Engineer: The target is antibiotic biosynthesis monooxygenase from Mesorhizobium: MSKINQTVNGGSVFRVDKFVVPAGAREEILAKVRTTHELLRLQHGFVQDFLLEQFSGPGEFNLVTIVEWESQAAVDNVVPIVKDAHER

The starting nanobody, numbered sequentially along its chain, is: QVQLQESGGGLVQAGGSLRLSCAASGRTISNDTMGWYRQAPGKERELVATILAYDITYYADSVRGRFTIARDNAKNTVYLQMNSLNPEDTAVYYCNAIIENPNTGRVEDYWGQGTQVTVSS

Modelled complex:
């Protein structure tokens, strides 16, 4: 899975996550991704999010998420919070 | 080049536990899709568990509640904790990494050599 962070106007940062969702796991993984994004929306520096399913093309990624944050610090702070929440 | 080394397999009695490890080298795997697959004699390789971005996890129905996949970024290692083992879990277990090549955008699968798990009744 790759992550691309780019600053756009005013210092915004975009985190992109690409998923290869196994056959038969679509609904379960989408539900978990949506729940993760509900937690992200509560974090300081969150701007907006998108969940995009890929239906065509040569790539093997079939789900891409994009989250806009106010700063790189906001991105860095949220990852351990999300991972800790999933470990509980 | 990414190399994956499994360890922790062996012989265990039914009801027992094992912990498999997959140490990665050549690349930090902190956000990559990683997984454990298994292949029993005469059967096709099947997905056991996978861990994705944000450590989102998914399990095959046959192992739910008994197996746990986890990632330790400090050790660049993925684990499979296997509890309540039964003889049907007997197989060679393989670690997998799915990594995008940043130059081509193509996904490359990396596999370890496998570790045998044998569960006796």
């Amino acid at each position: 899975m790759s992550k691309i962070n780019q600053t756009v106007n005013g210092g915004s940062v975009f985190r992109v996550d690409k998923f290869v969702v196994p056959a038969g796991a679509r609904e379960e993984i989408l539900a978990k991704v949506r729940t993760t994004h509900e937690l992200l929306r509560l974090q300081h520096g969150f701007v907006q999010d998108f969940l995009l399913e890929q239906f065509s093309g040569p790539g093997e990624f079939n789900l891409v998420t994009i989250v806009e944050w106010e700063s790189q610090a906001a991105v860095d702070n949220v990852v351990p919070i999300v991972k800790d929440a999933h470990e509980r | 080049q990414v190399q994956l080394q499994e360890s922790g397999g062996g012989l265990v009695q039914a009801g027992g536990s094992l912990r498999l490890s997959c140490a990665a080298s050549g690349r930090t795997i902190s956000n990559d899709t990683m997984g454990w697959y298994r292949q029993a004699p005469g059967k096709e390789r099947e997905l056991v568990a996978t861990i994705l971005a944000y450590d989102i996890t998914y399990y095959a129905d046959s192992v739910r509640g008994r197996f746990t996949i986890a990632r330790d970024n400090a050790k660049n290692t993925v684990y499979l904790q296997m509890n309540s083992l039964n003889p049907e879990d007997t197989a060679v277990y393989y670690c997998n990494a799915i990594i995008e090549n940043p130059n081509t955008g193509r996904v490359e699968d990396y596999w370890g050599q496998g570790t045998q798990v044998t569960v006796s009744s």

Analyst: All structures and outcomes here are computed predictions rather than measurements.

Engineer: What does Glu108Tyr in the binder's CDR3 do?

Analyst: Predicted binding is about the same, so the starting design remains the reference. Neither glutamate nor tyrosine makes a lasting contact with the target. Elsewhere, binder Tyr54 loses a backbone hydrogen bond with target His86, at no evident cost.

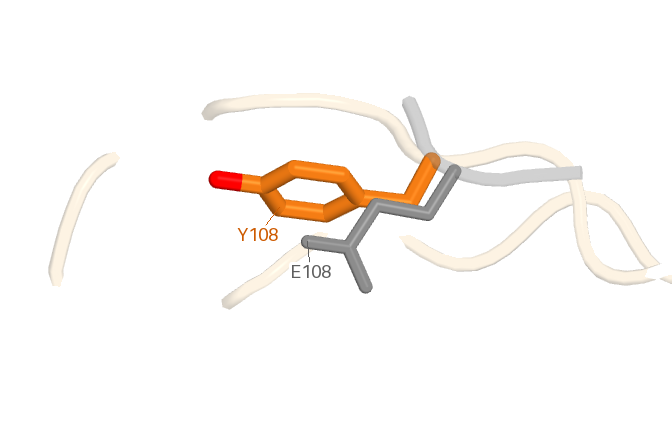
Glu108Tyr has no target residue near enough to draw; close-ups show the old side chain in gray, the new in orange and target residues in blue. These views use one predicted model apiece and draw its polar contacts as dashes; some don't hold up in repeat predictions, and the text doesn't count them.

Engineer: And Leu52Phe, in CDR2?

Analyst: This variant is predicted to bind better and becomes the reference. Leucine rests against target Phe19, while phenylalanine also reaches Ile29, so the larger ring probably fills this hydrophobic patch more fully. Other shifts may contribute: binder Asn31 gains a hydrogen bond to target Arg15, and binder Val107 meets target Gly59, though binder Asp55 stops packing against target Lys83.

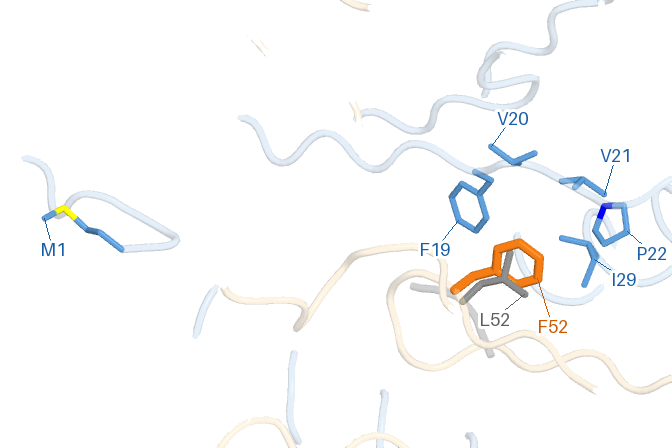
Leu52Phe is shown with target residues including Phe19, Val20 and Ile29.

Engineer: How does Asp55Asn in the same loop fare?

Analyst: It is a comparable predicted binder, and Asp55 stays. In the reference, aspartate forms a salt bridge with target Lys83, whereas neutral asparagine only grazes that lysine. The charge pair therefore seems to add little.

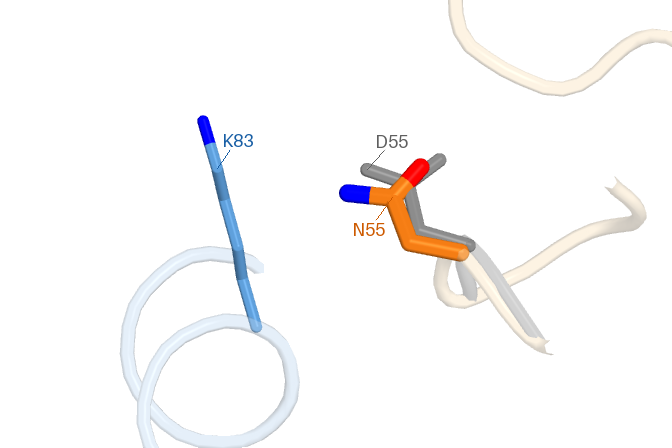
Asp55Asn appears beside target Lys83.

Engineer: What about Tyr54Gln in CDR2 together with Glu100Val in CDR3?

Analyst: The variant is predicted to bind far worse, and neither mutation is kept. Binder Tyr54 normally nestles among target Arg15, Thr36, Leu40 and Val82, while binder Glu100 forms a salt bridge with target Lys18 and touches Phe61. The variant cannot be placed reliably on the target, so its contacts are unknown. Losing the ring, the charge or both could be responsible.

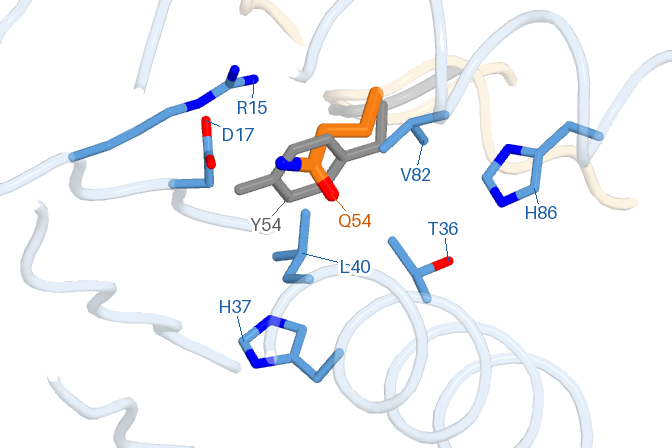
Tyr54Gln is overlaid on the reference pose, near target Arg15, Thr36, Leu40 and Val82.

Engineer: What happens with Thr33Arg, in CDR1?

Analyst: It gives a much poorer predicted binder and is dropped. Threonine just brushes target Lys18 and Phe19, and with arginine no dependable binding arrangement emerges. A long, positive side chain may be crowded here or repelled by Lys18.

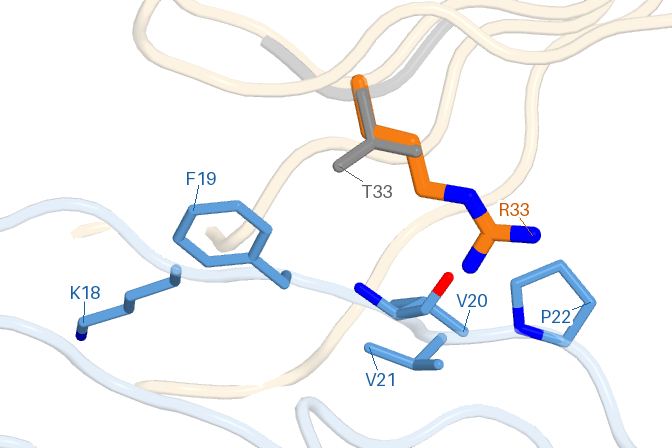
Thr33Arg is laid onto the reference pose beside target Lys18, Phe19 and Val20.

Engineer: And Thr28Leu, also in CDR1?

Analyst: Predicted binding is essentially unchanged, and the reference stands. Neither residue consistently engages the target, so the added hydrophobic surface presumably has nothing to settle against.

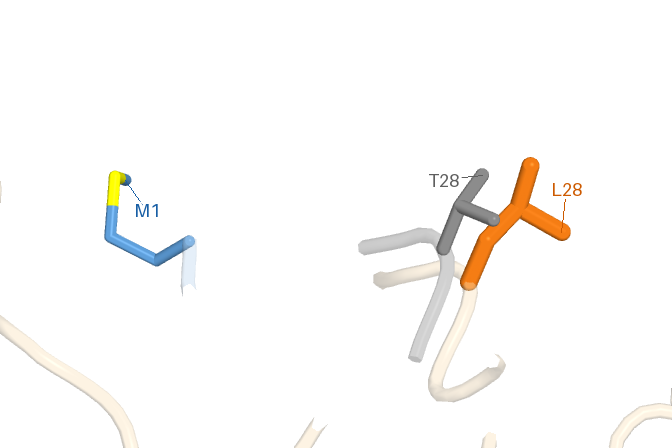
Thr28Leu is drawn with target Met1.

Engineer: How about Val107Pro, in CDR3?

Analyst: That is a better predicted binder, and it becomes the reference, carrying Phe52 along. Valine lies against target Gly59, Glu60 and Phe61; proline keeps the latter two and trades Gly59 for Val20. Its compact ring may suit the nonpolar surface of Val20 and Phe61, and its restricted backbone may steady the loop.

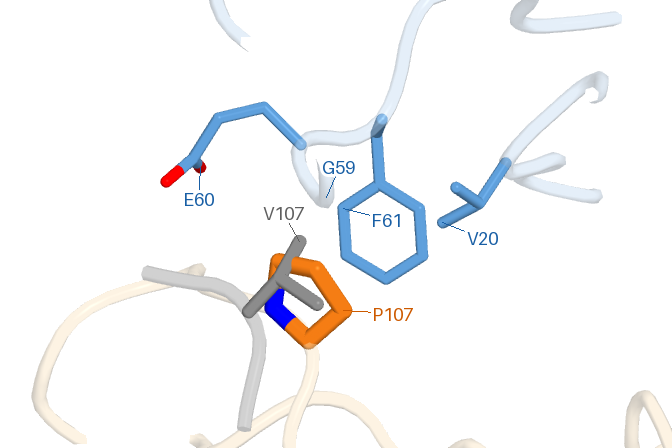
Val107Pro is shown with target Val20, Gly59, Glu60 and Phe61.

Engineer: Back in CDR2, what does Phe52Lys do?

Analyst: The variant is predicted to bind much worse, so Phe52 stays. The ring's packing against target Phe19 and Ile29 disappears, and lysine finds no stable partner, probably because a charged group suits this oily patch poorly. Binder Ala53 picks up contact with target Phe19, while binder Tyr54 loses its backbone hydrogen bond with target His86.

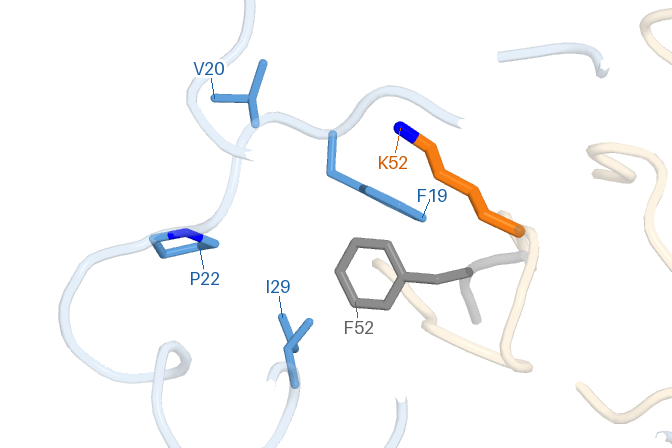
Phe52Lys appears with target Phe19, Val20, Pro22 and Ile29.

Engineer: What if Asp55Ile and Tyr58Leu are combined in CDR2?

Analyst: They make a poorer predicted binder and are not kept. Ile55 touches target Lys83 but cannot form the salt bridge. Leu58 retains tyrosine's contacts with target Ala25, Glu28 and Ile29 and adds Pro22. Elsewhere, binder Arg64 comes near target Lys32, both positively charged. Binder Asn31 loses its hydrogen bond to target Arg15, and binder Arg71 its backbone hydrogen bond with target Lys83. This suggests a wider shift of the interface, which cannot be assigned to either mutation alone.

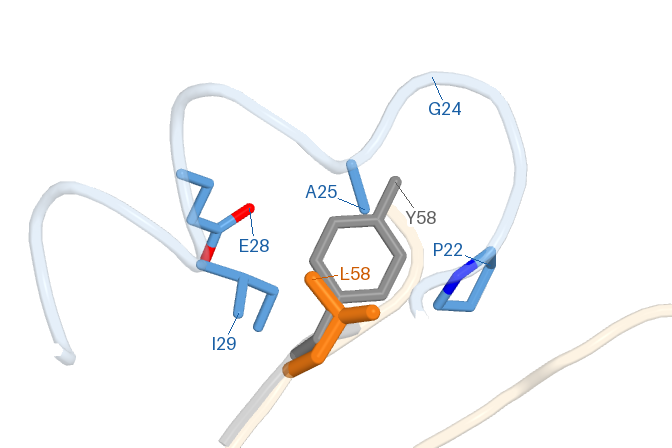
Tyr58Leu is drawn with target Pro22, Gly24, Ala25, Glu28 and Ile29.

Engineer: What comes of Asn31Ser in CDR1?

Analyst: It is predicted to bind about as well as the reference, which stays. Asparagine's hydrogen bond to target Arg15 gives way to serine's contact with target Ser2. Either that bond matters little or the new contact compensates.

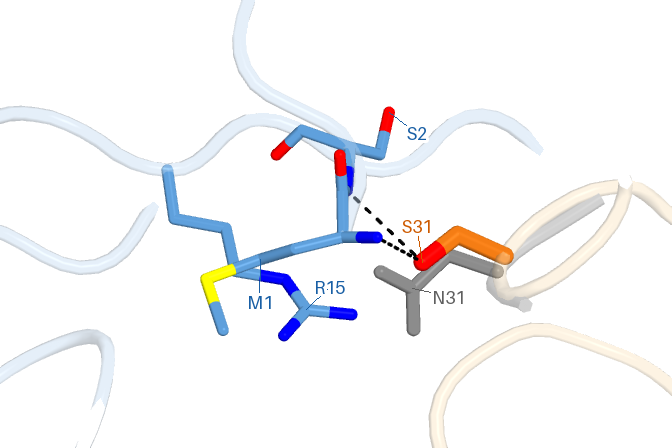
Asn31Ser is shown near target Met1, Ser2 and Arg15.

Engineer: And Tyr58Lys in CDR2 with Pro107Phe in CDR3?

Analyst: This is a far poorer predicted binder, so both are discarded. In the reference, Tyr58 covers target Ala25, Glu28 and Ile29, and Pro107 fits against target Val20, Glu60 and Phe61. The variant's placement is too uncertain to describe new contacts. Lysine may sacrifice aromatic packing, or phenylalanine may be too bulky, but their effects cannot be separated.

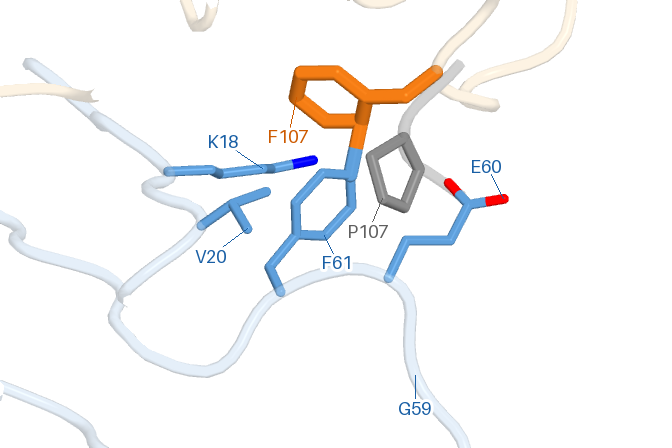
Pro107Phe appears with target residues including Val20, Glu60 and Phe61.

Engineer: How does Phe52Val in CDR2 compare?

Analyst: With valine, the nanobody is predicted to bind far worse, and the reference holds. Valine still touches target Phe19 and Ile29, so its partners alone do not explain the drop. A short, branched side chain may simply fill the space less well. Binder Ala53 and Ile56 gain contacts with target Phe19 and His86, respectively, while binder Arg71 loses its backbone hydrogen bond with target Lys83.

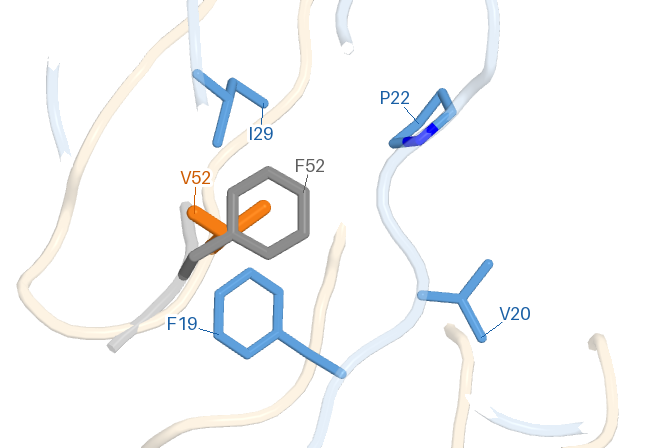
Phe52Val is shown beside target Phe19, Val20, Pro22 and Ile29.

Engineer: What about Thr33Gln in CDR1 plus Tyr54Trp in CDR2?

Analyst: The variant is predicted to bind better, and both mutations enter the reference. Where Thr33 only skims target Lys18, glutamine leans on target Val20 and hydrogen-bonds to its backbone. Trp54 keeps tyrosine's contacts with target Arg15, Thr36, Leu40 and Val82, plus the backbone hydrogen bond with His86. It also reaches target Val78 and Val79 and hydrogen-bonds to Asp17. The larger indole, with its NH donor, plausibly suits a hydrophobic pocket with a polar edge, though either mutation could supply the gain.

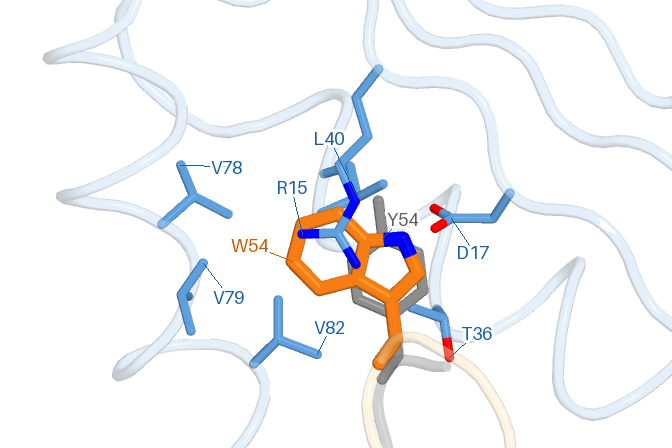
Tyr54Trp is drawn among target Arg15, Asp17, Thr36, Leu40, Val78, Val79 and Val82.

Engineer: What do Gln33Gly in CDR1 and Pro107Ile in CDR3 do together?

Analyst: The result is a poorer predicted binder, and neither is retained. Glycine gives up glutamine's packing and hydrogen bond with target Val20. Ile107 still meets target Glu60 and Phe61, adding a backbone hydrogen bond with Glu60, but it too loses Val20. Although binder Phe52 now touches that valine, a weaker hold on it or more flexible loops could explain the decline.

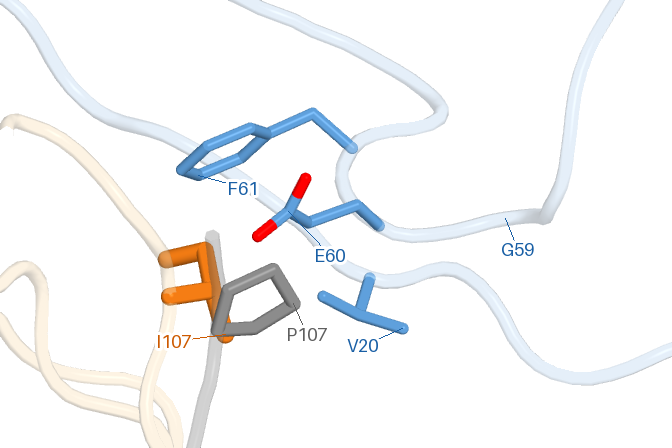
Pro107Ile appears with target Val20, Gly59, Glu60 and Phe61.

Engineer: And Arg27Asn, in CDR1?

Analyst: The variant is a similar predicted binder, so Arg27 remains. Neither side chain holds a contact with the target. Binder Tyr58 slips away from target Pro22, apparently without consequence.

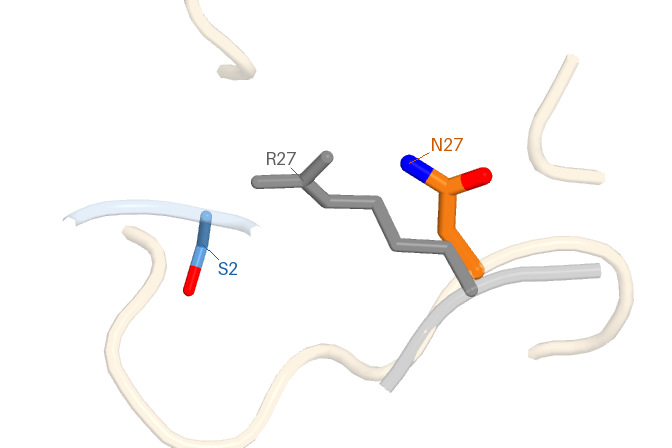
Arg27Asn is shown with target Ser2.

Engineer: What does Arg106Gln in CDR3 change?

Analyst: Predicted binding stays roughly level, and the reference is unchanged. Arginine forms a salt bridge with target Glu60, while glutamine makes only glancing contact with Glu60 and Phe61. Water may compete for these charges, leaving the bridge little net value.

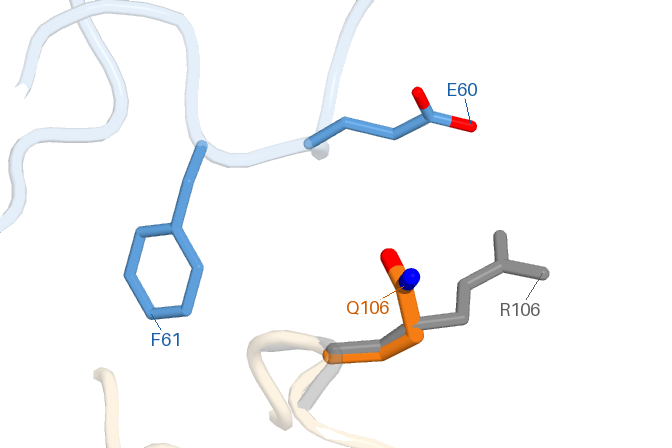
Arg106Gln is drawn beside target Glu60 and Phe61.

Engineer: Which design is best overall?

Analyst: The one carrying Thr33Gln, Leu52Phe, Tyr54Trp and Val107Pro. It is predicted to bind far better than the start, with a confidently modelled interface.

Its sequence is: QVQLQESGGGLVQAGGSLRLSCAASGRTISNDQMGWYRQAPGKERELVATIFAWDITYYADSVRGRFTIARDNAKNTVYLQMNSLNPEDTAVYYCNAIIENPNTGRPEDYWGQGTQVTVSS

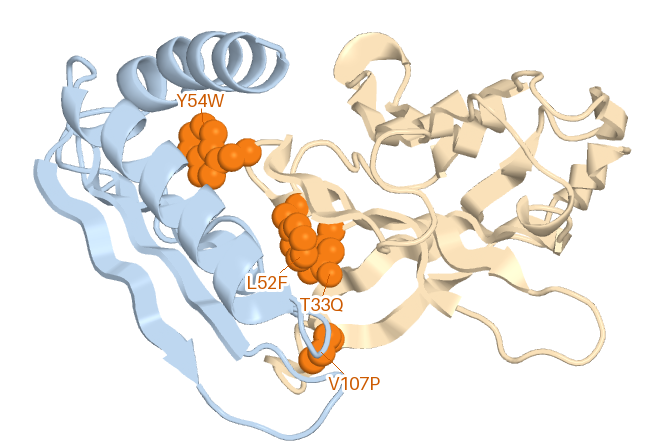
The final complex shows the target in pale blue and the binder in pale orange, with side chains that differ from the start as orange spheres.

Engineer: So what does this target want from a binder?

Analyst: The predictions favor well-fitted nonpolar packing, centered on CDR2. The clearest case is phenylalanine at binder position 52, against target Phe19 and Ile29. They also favor proline at 107, against target Val20, Glu60 and Phe61. Tryptophan at 54, filling the pocket between the target's helices and bonding to Asp17, is favored together with glutamine at 33, bonding to the backbone of target Val20, though the evidence covers only the pair. Binder Tyr58, on the helix bearing target Ile29, and Glu100, paired with target Lys18, seem worth keeping, but each is changed only alongside another mutation.

The predictions argue against lysine or valine at 52 and arginine at 33 and, less directly, against removing the rings at 54, 58 and 107. The salt bridges from binder positions 55 and 106 appear individually dispensable, and the mutations at 27, 28, 31 and 108 make little difference to predicted binding.